Biochemist: What is the target, and where does the binder sit?

Structural biologist: It is a thioredoxin domain-containing protein from Micromonosporaceae. The binder, a nanobody, sits around its Trp-Cys-Glu-Pro-Cys motif and the neighbouring loops. Nothing here is assayed; every structure and every effect on binding is a model's prediction.

Biochemist: Here are the sequences, numbered sequentially rather than by an antibody scheme.

Target: MRKAALLLVLLLAGCSTDPPAVDPSPSTVVPFAGCAGLGPGQAELPEVSLPCFAGGESVQMRQLRGPAVVNFWASWCEPCRAELPAFQRLSELNRVSVVGVATDDRRESAIALADDLGLKIPTLFDSSGELRRALGEPNLPLTLFIDSSGKVTKYVGPALTDEKLAELVRERLGVA

Starting nanobody: EVQLVESGGGLVQAGGSLRLSCVASGITISDDALAWYRQPPGNERDWVATIKDDYLNYADSVKGRFTVSRDNAKNTLYLQMNSLEPEDTATYYCWDHDEPIWGQGTLVTVSS

Structure prediction before any mutation:
């Protein structure tokens, strides 16, 4: 019994010593690109740090590099759902940094919407709405424009189309 | 076991008012993102209104006429519909984004 028990413990330890099953790719669970390359920069934003949805280190909002477009959305926000494809298409042009903030939302619900829309932009997760509240903005959708000097302007209004978004990027960021 | 049950629909003349109720059972809706949708005869479901914490938003076609609200003690979502128009004729559904289920709907008919 003691020999068999010791051998069973060693065999169980040996059988249970599969390498720790570490998923080396958290991004295979989420549709979003990583947040590397969003900084270093200087942005006139609140002192808030948000986790990157795809993993890695948290992103400090004040260190975002302009020119950049930051879009706040939630899966339950119908106007957000309507405009998000325009931000995905803008990101694909590679002319400005495009960043999502999934705010006031559940992780699973945000992922489901991103999968449904084919949304892949680097996205920060703010489940409690800390950044949106620090900005004093009660409504969604919200879009920030960070210029190359770090100055920030807001857009709050009807869902953005490709045409209106391109107009705002040109006007506020000087990017064609 | 989880159910959303809409009520309060009926026939009303244009310019009139109705209040719809959606009672939830099997879940607590106090923290959920909740919405009203409507399906006009022969058409797709259209979004009407959403409530999440202090966030309230409405489709342009109903803004100023409809008010969404919630009574957490009664586990109930409401839609107050004023200044009804014939174009508001639809089956109205409540929706819980955090527990994605549909109710059976309640029919609203607005006569001209």
């Amino acid at each position: 019994m003691r020999k068999a028990a010791l051998l069973l413990v060693l065999l169980l330890a040996g059988c249970s010593t599969d390498p720790p099953a570490v998923d080396p790719s958290p991004s295979t669970v989420v549709p979003f690109a990583g947040c590397a390359g969003l900084g270093p920069g200087q942005a006139e934003l609140p002192e808030v740090s948000l986790p990157c949805f795809a993993g890695g280190e948290s992103v400090q909002m004040r260190q975002l590099r302009g020119p950049a477009v930051v879009n706040f959305w939630a899966s339950w926000c119908e106007p957000c759902r309507a405009e998000l494809p325009a931000f995905q298409r803008l990101s694909e042009l590679n002319r400005v940094s495009v960043v999502g903030v999934a705010t006031d939302d559940r992780r699973e619900s945000a992922i489901a919407l991103a999968d449904d829309l084919g949304l892949k932009i680097p996205t920060l997760f703010d489940s409690s709405g800390e950044l949106r509240r620090a900005l004093g903005e009660p409504n969604l959708p919200l879009t920030l424009f960070i210029d190359s000097s770090g100055k920030v302007t807001k857009y709050v209004g009807p869902a953005l189309t490709d045409e209106k978004l391109a107009e705002l990027v040109r006007e506020r960021l000087g990017v064609a | 076991e989880v159910q959303l049950v809409e009520s309060g629909g009926g026939l009303v003349q244009a310019g009139g008012s109705l209040r719809l109720s959606c009672v939830a059972s099997g879940i607590t809706i106090s923290d959920d993102a909740l919405a009203w949708y409507r399906q006009p005869p022969g058409n797709e479901r259209d979004w009407v209104a959403t409530i999440k914490d202090d966030y309230l938003n409405y489709a342009d076609s109903v803004k100023g006429r409809f008010t969404v609200s919630r009574d957490n003690a009664k586990n109930t979502l409401y839609l107050q519909m004023n200044s009804l128009e014939p174009e508001d004729t639809a089956t109205y559904y409540c929706w819980d984004h955090d527990e994605p289920i549909w109710g059976q709907g309640t029919l609203v008919t607005v006569s001209s």

In round one, the nanobody's Lys52 and Tyr55 lie against target Trp76, Tyr55 also meets target Leu140, and Asp98 rests on target Arg106. What is the expected binding outcome of Lys52Tyr + Tyr55Phe + Asp98Asn?

Structural biologist: Probably diminished binding. No reliable pose emerges, so the contacts cannot say which mutation is responsible. The starting sequence remains the working design.

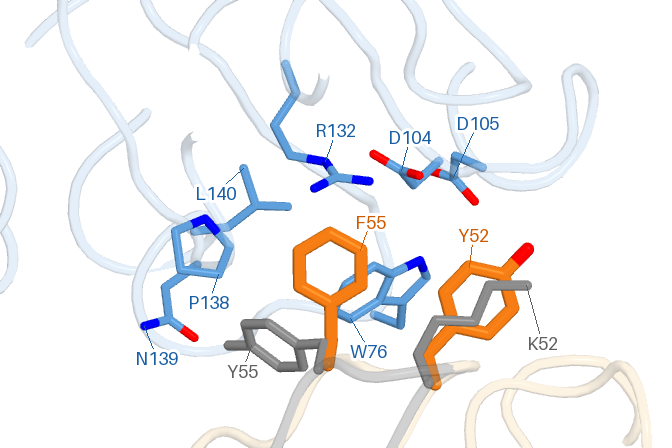
Tyr55Phe and Lys52Tyr, with old side chains gray and new ones orange, beside target Trp76, Asp104 and Leu140 in blue. Dashes in these pictures mark polar contacts in a single prediction; a bond that most other predictions lack is treated as absent in the text.

Biochemist: Like Lys52, the binder's His97, in CDR3, leans on target Trp76. How's binding affected by Lys52Tyr + His97Gly?

Structural biologist: Very negatively, the model predicts, and the placement is uncertain. Glycine removes a ring and may loosen the loop, but its effect cannot be separated from the tyrosine's.

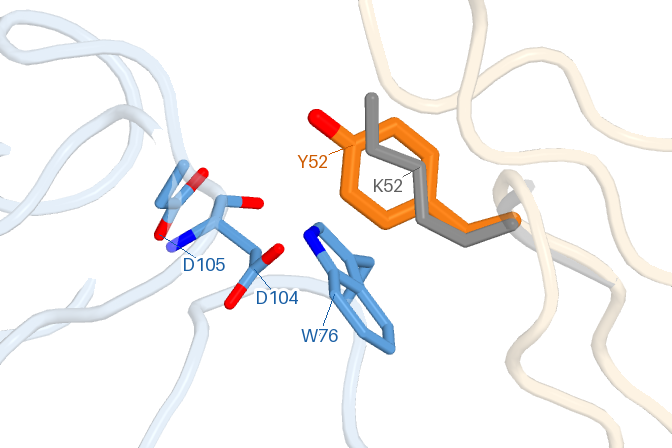
Lys52Tyr, laid onto the working design's pose, near target Trp76, Asp104 and Asp105.

Biochemist: Tyr55, in CDR2, touches target Trp76 and Leu140. Does binding get worse or better with Tyr55Lys alone?

Structural biologist: Much worse, most likely. There is no dependable pose, but I infer that a charged amine is a poor replacement for a ring against those hydrophobic side chains.

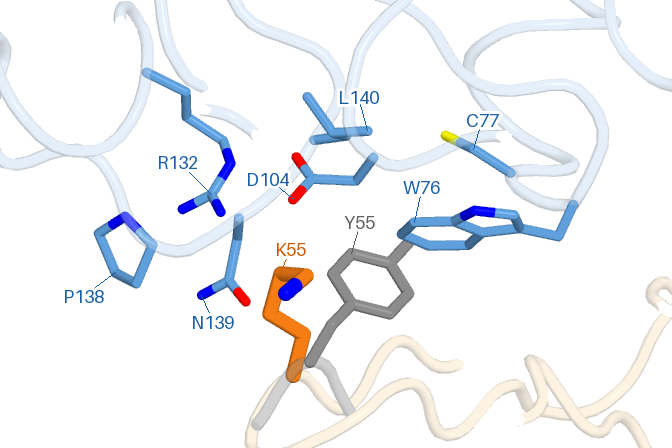
Tyr55Lys beside target Trp76, Arg132 and Leu140.

Biochemist: Back to the binder's His97, on target Trp76. Does His97Trp compromise recognition of the target?

Structural biologist: Yes, predicted recognition is severely compromised. The larger ring may not fit, though the model settles on no arrangement that could confirm this.

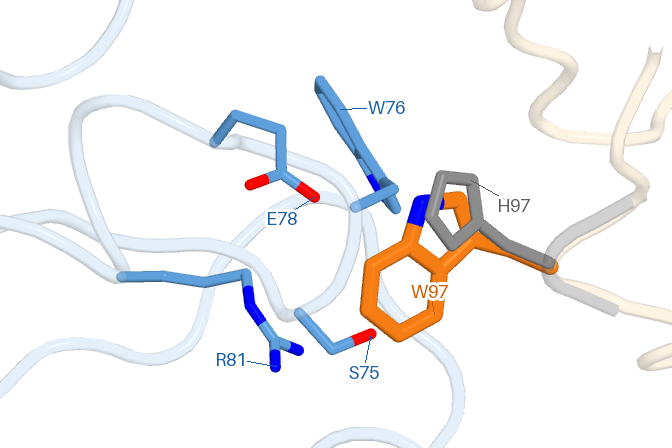
His97Trp, overlaid on the working design's pose, with target Ser75, Trp76 and Glu78.

Biochemist: Ala33 in CDR1 and Lys52 in CDR2 both contact target Trp76. Does Ala33Leu + Lys52Arg improve binding?

Structural biologist: No, it makes predicted binding much worse, with no trustworthy pose. Both side chains grow, so either might crowd the tryptophan.

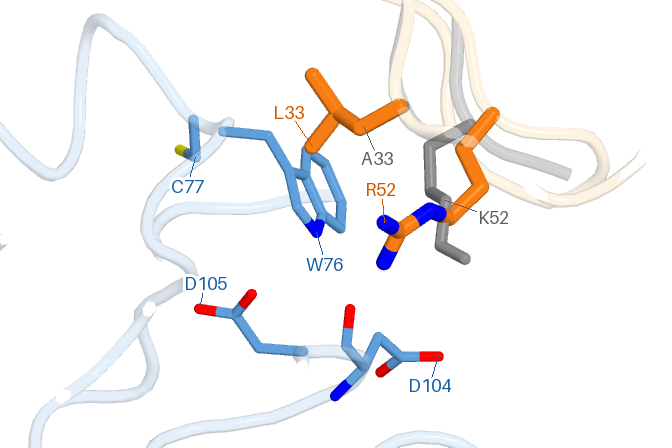
Ala33Leu + Lys52Arg, laid onto the working design's pose, near target Trp76, Cys77 and Asp104.

Biochemist: Round six returns to Lys52 and Tyr55, which between them cover target Trp76 and Leu140. What is the expected outcome of Lys52Gln + Tyr55Trp?

Structural biologist: Probably greatly diminished binding. Lost charge or added bulk could be the cause, but the complex is too uncertain to tell.

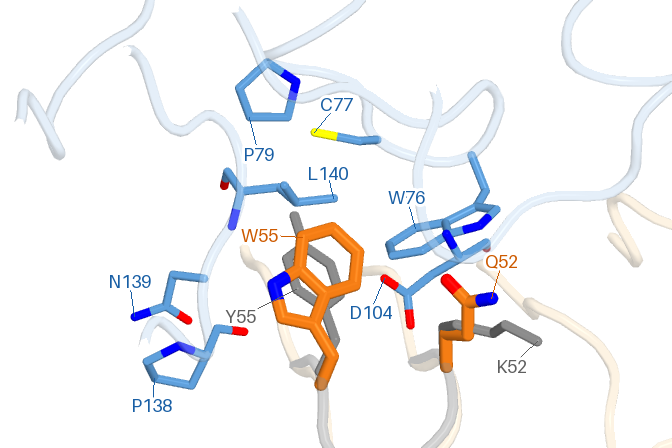
Lys52Gln + Tyr55Trp, overlaid on the working design's pose, with target Trp76, Asp104 and Leu140.

Biochemist: The binder's Ala33 sets its methyl group against target Trp76. How's binding affected by Ala33Asp?

Structural biologist: Very negatively, in the prediction. No clear pose results; plausibly a carboxylate pays too much to shed water beside that ring. The working design is still the starting sequence.

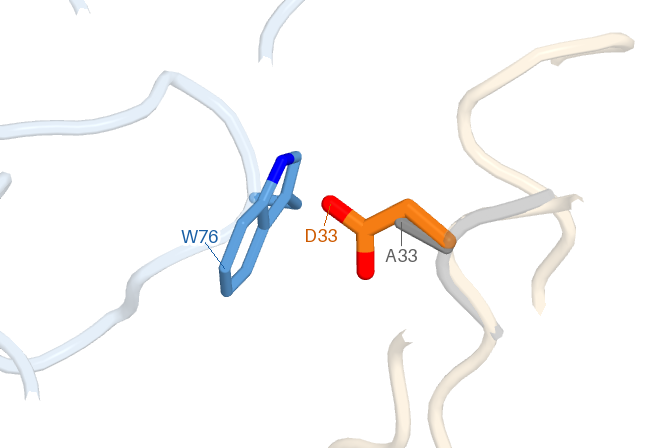
Ala33Asp, laid onto the working design's pose, beside target Trp76.

Biochemist: The binder's Asp54 and Trp95 have no consistent target contact, while Asp98 rests on target Arg106. Does binding get worse or better with Asp54Ser + Trp95Arg + Asp98Tyr?

Structural biologist: Much better, most likely, and all three enter the working design. Tyr98 hydrogen-bonds to target Asp105 and lies against Arg106 and Ser109, while the binder's Asp32 gains a salt bridge to that arginine. Ser54 and Arg95 make no lasting contact. That suggests the tyrosine matters, but the mutations arrive together and also make the binder less negative.

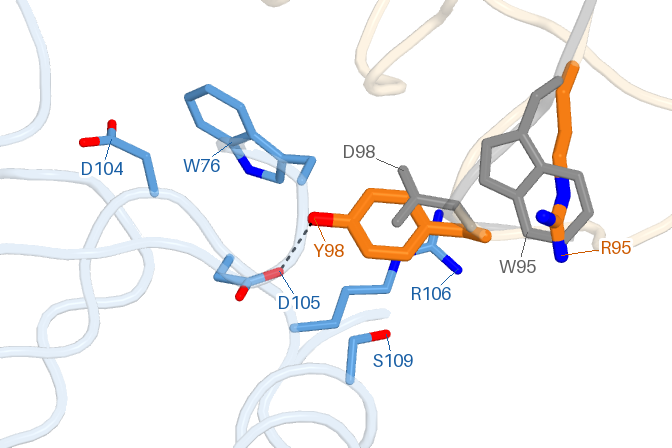
Asp98Tyr and Trp95Arg with target Asp105, Arg106 and Ser109.

Biochemist: So Tyr98 now engages target Asp105, Arg106 and Ser109, while Thr50 in CDR2 only grazes target Trp76. Does Thr50Ala + Tyr98Thr compromise recognition?

Structural biologist: Yes, modelled recognition suffers badly. Ala50 still grazes the tryptophan, Thr98 hardly reaches target Arg106, and the binder shifts. Its Lys52 gains a salt bridge to target Asp104 and its Pro100 meets target Arg106, but its Asp32 loses its bridge and its His97 lets go of target Ser75. Losing the aromatic ring is a plausible cause, though not an isolated one.

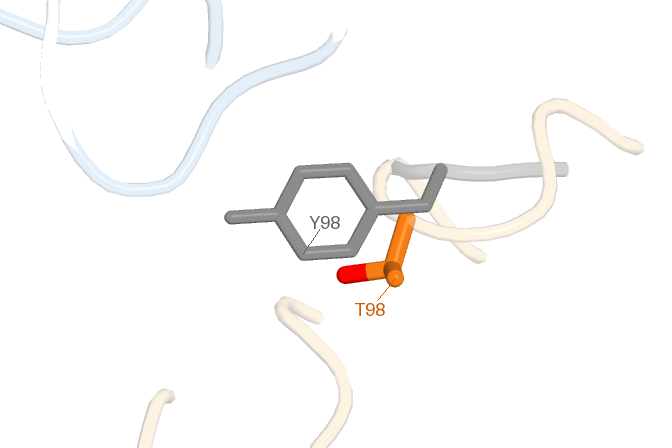
Tyr98Thr, with the earlier binder laid onto the new pose and no target residue near enough to draw.

Biochemist: Suppose only that tyrosine changes, on the same target patch of Asp105, Arg106 and Ser109. Does Tyr98Glu improve binding?

Structural biologist: No, computed binding is far worse. Glu98 forms a salt bridge with target Arg106 and a hydrogen bond to Ser109, but brings its charge close to target Asp105. Repulsion and the missing ring probably outweigh the new bonds.

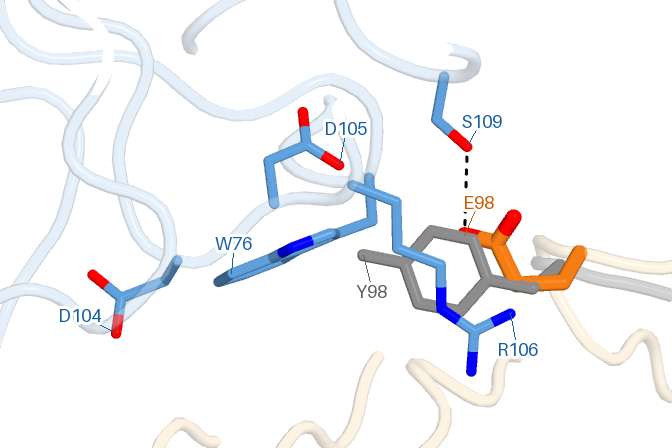
Tyr98Glu beside target Asp105, Arg106 and Ser109.

Biochemist: In CDR2, Leu56 has no stable contact and Asn57 just brushes target Pro79; Tyr98 still holds its patch. What do you expect from Leu56Ile + Asn57Asp + Tyr98Asp?

Structural biologist: Probably greatly diminished binding. Ile56 and Asp57 add no contacts. Asp98 behaves like the glutamate, bonding to target Arg106 and Ser109 while sitting near Asp105. The same repulsion would fit, although the other mutations may contribute.

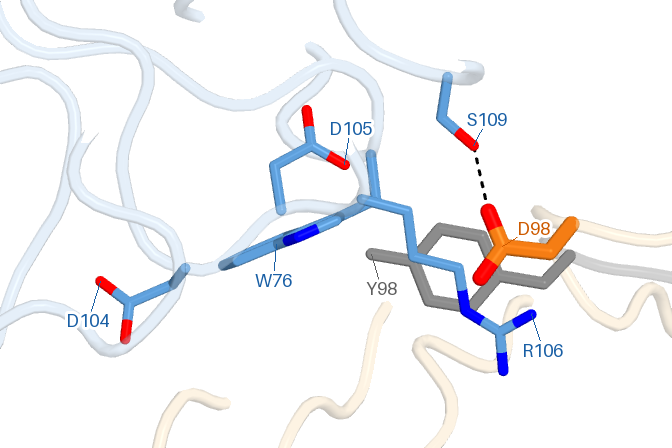
Tyr98Asp beside target Asp105, Arg106 and Ser109.

Biochemist: In round twelve, the binder's Tyr55 still lies on target Trp76 and Leu140. How's binding affected by Tyr55Leu?

Structural biologist: Positively, by prediction, so Leu55 joins the working design. It nestles among target Trp76, Asp104, Arg132, Pro138 and Asn139. The binder's Trp47 and Thr50 gain packing against target Pro79 and Trp76 respectively, and its Asn57 hydrogen-bonds to the backbone of target Leu140. A shorter, branched hydrophobe seems to let CDR2 settle closer.

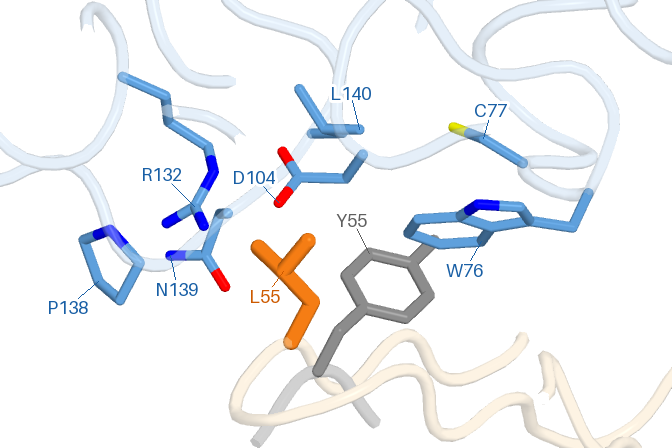
Tyr55Leu among target Trp76, Asp104, Arg132, Pro138 and Asn139.

Biochemist: Given that bond from Asn57 to the backbone of target Leu140, does binding get worse or better with Asn57Ser?

Structural biologist: Worse, most likely. Ser57 only skims target Pro79 and Leu140, and the hydrogen bond disappears. The shorter side chain apparently falls short in this setting.

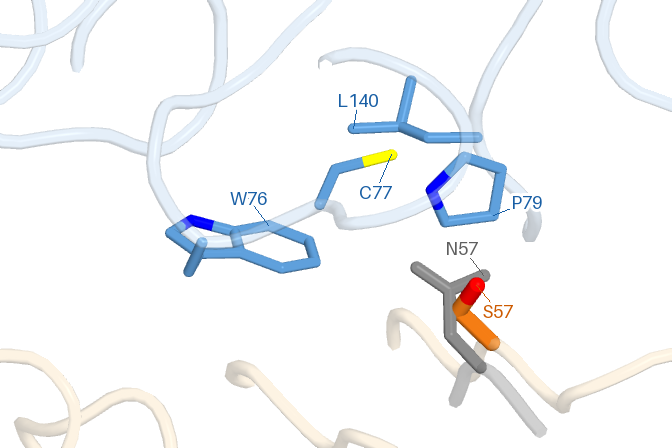
Asn57Ser near target Pro79 and Leu140.

Biochemist: The binder's His97 touches target Ser75 and Trp76, hydrogen-bonding to the serine. Does His97Leu compromise recognition?

Structural biologist: Yes, recognition is predicted to weaken. Leu97 keeps contact with target Trp76, which the binder's Tyr98 now also reaches, but loses Ser75. Hydrophobic packing alone seems not to replace histidine's polar bond.

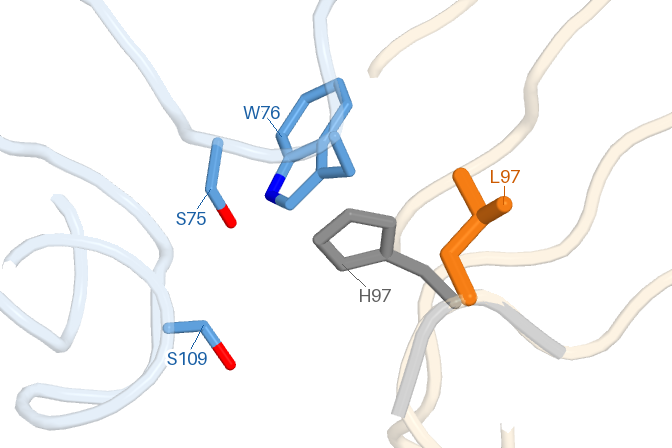
His97Leu with target Ser75, Trp76 and Ser109.

Biochemist: The working design has Thr50 against target Trp76 and Asn57 bonded to target Leu140. Does Thr50Ala + Asn57Ser improve binding?

Structural biologist: Yes, in the model, and both are carried forward. Ala50 stays against the tryptophan, while Ser57 touches target Cys77 and Leu140 and makes the backbone hydrogen bond. The binder's Ser54 now bonds to target Arg132, and its Lys52 and Leu55 reach target Asp104 and Leu140 respectively, although framework Tyr37 loses its bond to target Glu78.

Since Asn57Ser alone does worse in the same background, Thr50Ala makes the difference here. Perhaps trimming position 50 lets the loop approach closely enough for serine to reach. Whether alanine helps by itself is unknown.

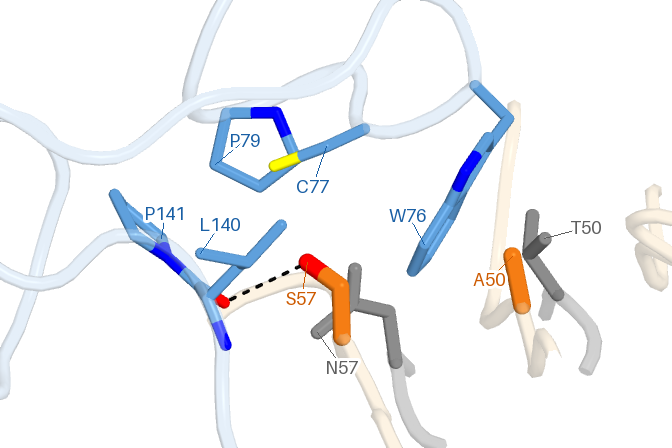
Thr50Ala + Asn57Ser beside target Trp76, Cys77 and Leu140.

Biochemist: Leu55 now sits among target Trp76, Asp104, Arg132 and the stretch from Pro138 to Leu140. The binder's Leu56 pairs backbone to backbone with target Pro138 and Leu140, and its Tyr58 brushes target Pro79 and Asn139. What is the expected outcome of Leu55Arg + Leu56Val + Tyr58Phe?

Structural biologist: Probably much weaker binding. Val56 keeps the backbone bonds and adds contact with target Asn139, and Phe58 stays peripheral. Arg55 forms a salt bridge with target Asp104 and bonds to the backbone of Glu137 and Asn139, but approaches target Arg132. I suspect that repulsion, though the arginine is not changed alone.

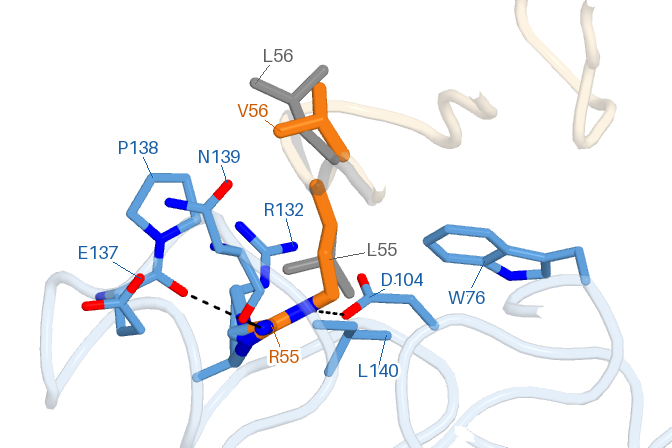
Leu55Arg and Leu56Val with target Asp104, Arg132, Glu137 and Asn139.

Biochemist: With Leu55 in that same pocket between target Trp76 and Arg132, how's binding affected by the reversion Leu55Tyr?

Structural biologist: Very negatively, according to the model. Tyr55 touches only target Trp76, and the binder's Ser54 loses its bond to target Arg132. The ring probably holds CDR2 away from the pocket, and separating the binder's Asp53 from the like-charged target Asp104 does not compensate.

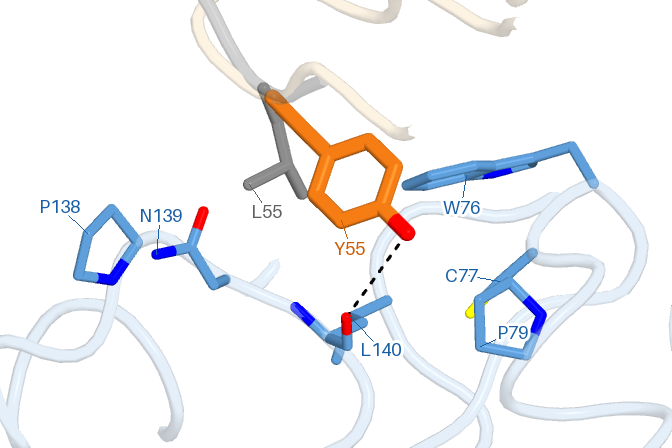
Leu55Tyr, with the earlier binder laid onto the new pose, near target Trp76, Pro138 and Leu140.

Biochemist: The binder's Leu56 bonds to the backbone of target Pro138 and Leu140, its His97 holds target Ser75 and Trp76, and its Tyr98 engages target Asp105, Arg106 and Ser109. Does binding get worse or better with Leu56Pro + His97Gln + Tyr98Arg?

Structural biologist: Far worse, most likely. Pro56, lacking an amide hydrogen, keeps only the bond to target Leu140. Gln97 scarcely reaches its partners, and Arg98 faces the like charge of target Arg106. The binder's Ser54 and Leu55 also lose target Arg132 and Pro138 respectively. Any of the three mutations could contribute.

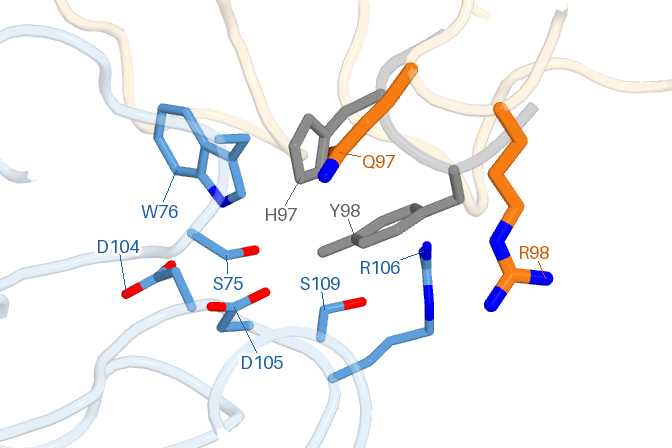
His97Gln and Tyr98Arg with target Ser75, Trp76, Asp105 and Arg106.

Biochemist: Which design comes out best overall?

Structural biologist: The one carrying Thr50Ala + Asp54Ser + Tyr55Leu + Asn57Ser + Trp95Arg + Asp98Tyr. It is predicted to bind far better than the start, with a confidently modelled interface.

Final nanobody: EVQLVESGGGLVQAGGSLRLSCVASGITISDDALAWYRQPPGNERDWVAAIKDSLLSYADSVKGRFTVSRDNAKNTLYLQMNSLEPEDTATYYCRDHYEPIWGQGTLVTVSS

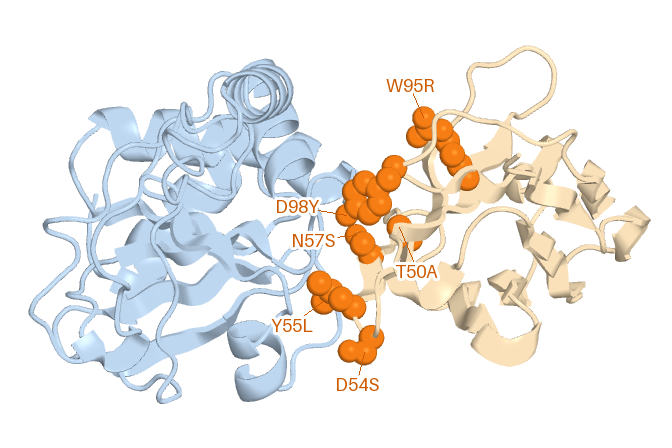
The whole final complex, with the target pale blue, the binder pale orange and side chains that differ from the start as orange spheres.

Biochemist: What does this target want from a binder?

Structural biologist: The predictions favor a close fit around target Trp76, supplied by the binder's Ala33, Ala50, Lys52, Leu55 and His97. At 55 they favor a compact hydrophobe. Serine suits 57 when paired with alanine at 50, and the backbone at 56 pairs with target Pro138 and Leu140. In CDR3 they favor rings that both pack and hydrogen-bond: histidine at 97 for target Ser75, and tyrosine at 98 for target Asp105 and Arg106.

They disfavor an acid at 33, tyrosine at 55, tryptophan or leucine at 97, and possibly proline at 56. Every variant replacing Lys52 also does worse, though always alongside other mutations. Charged side chains look best avoided at 55 and 98: at both places the target sets an aspartate beside an arginine, so a charge attracted by one is likely repelled by the other.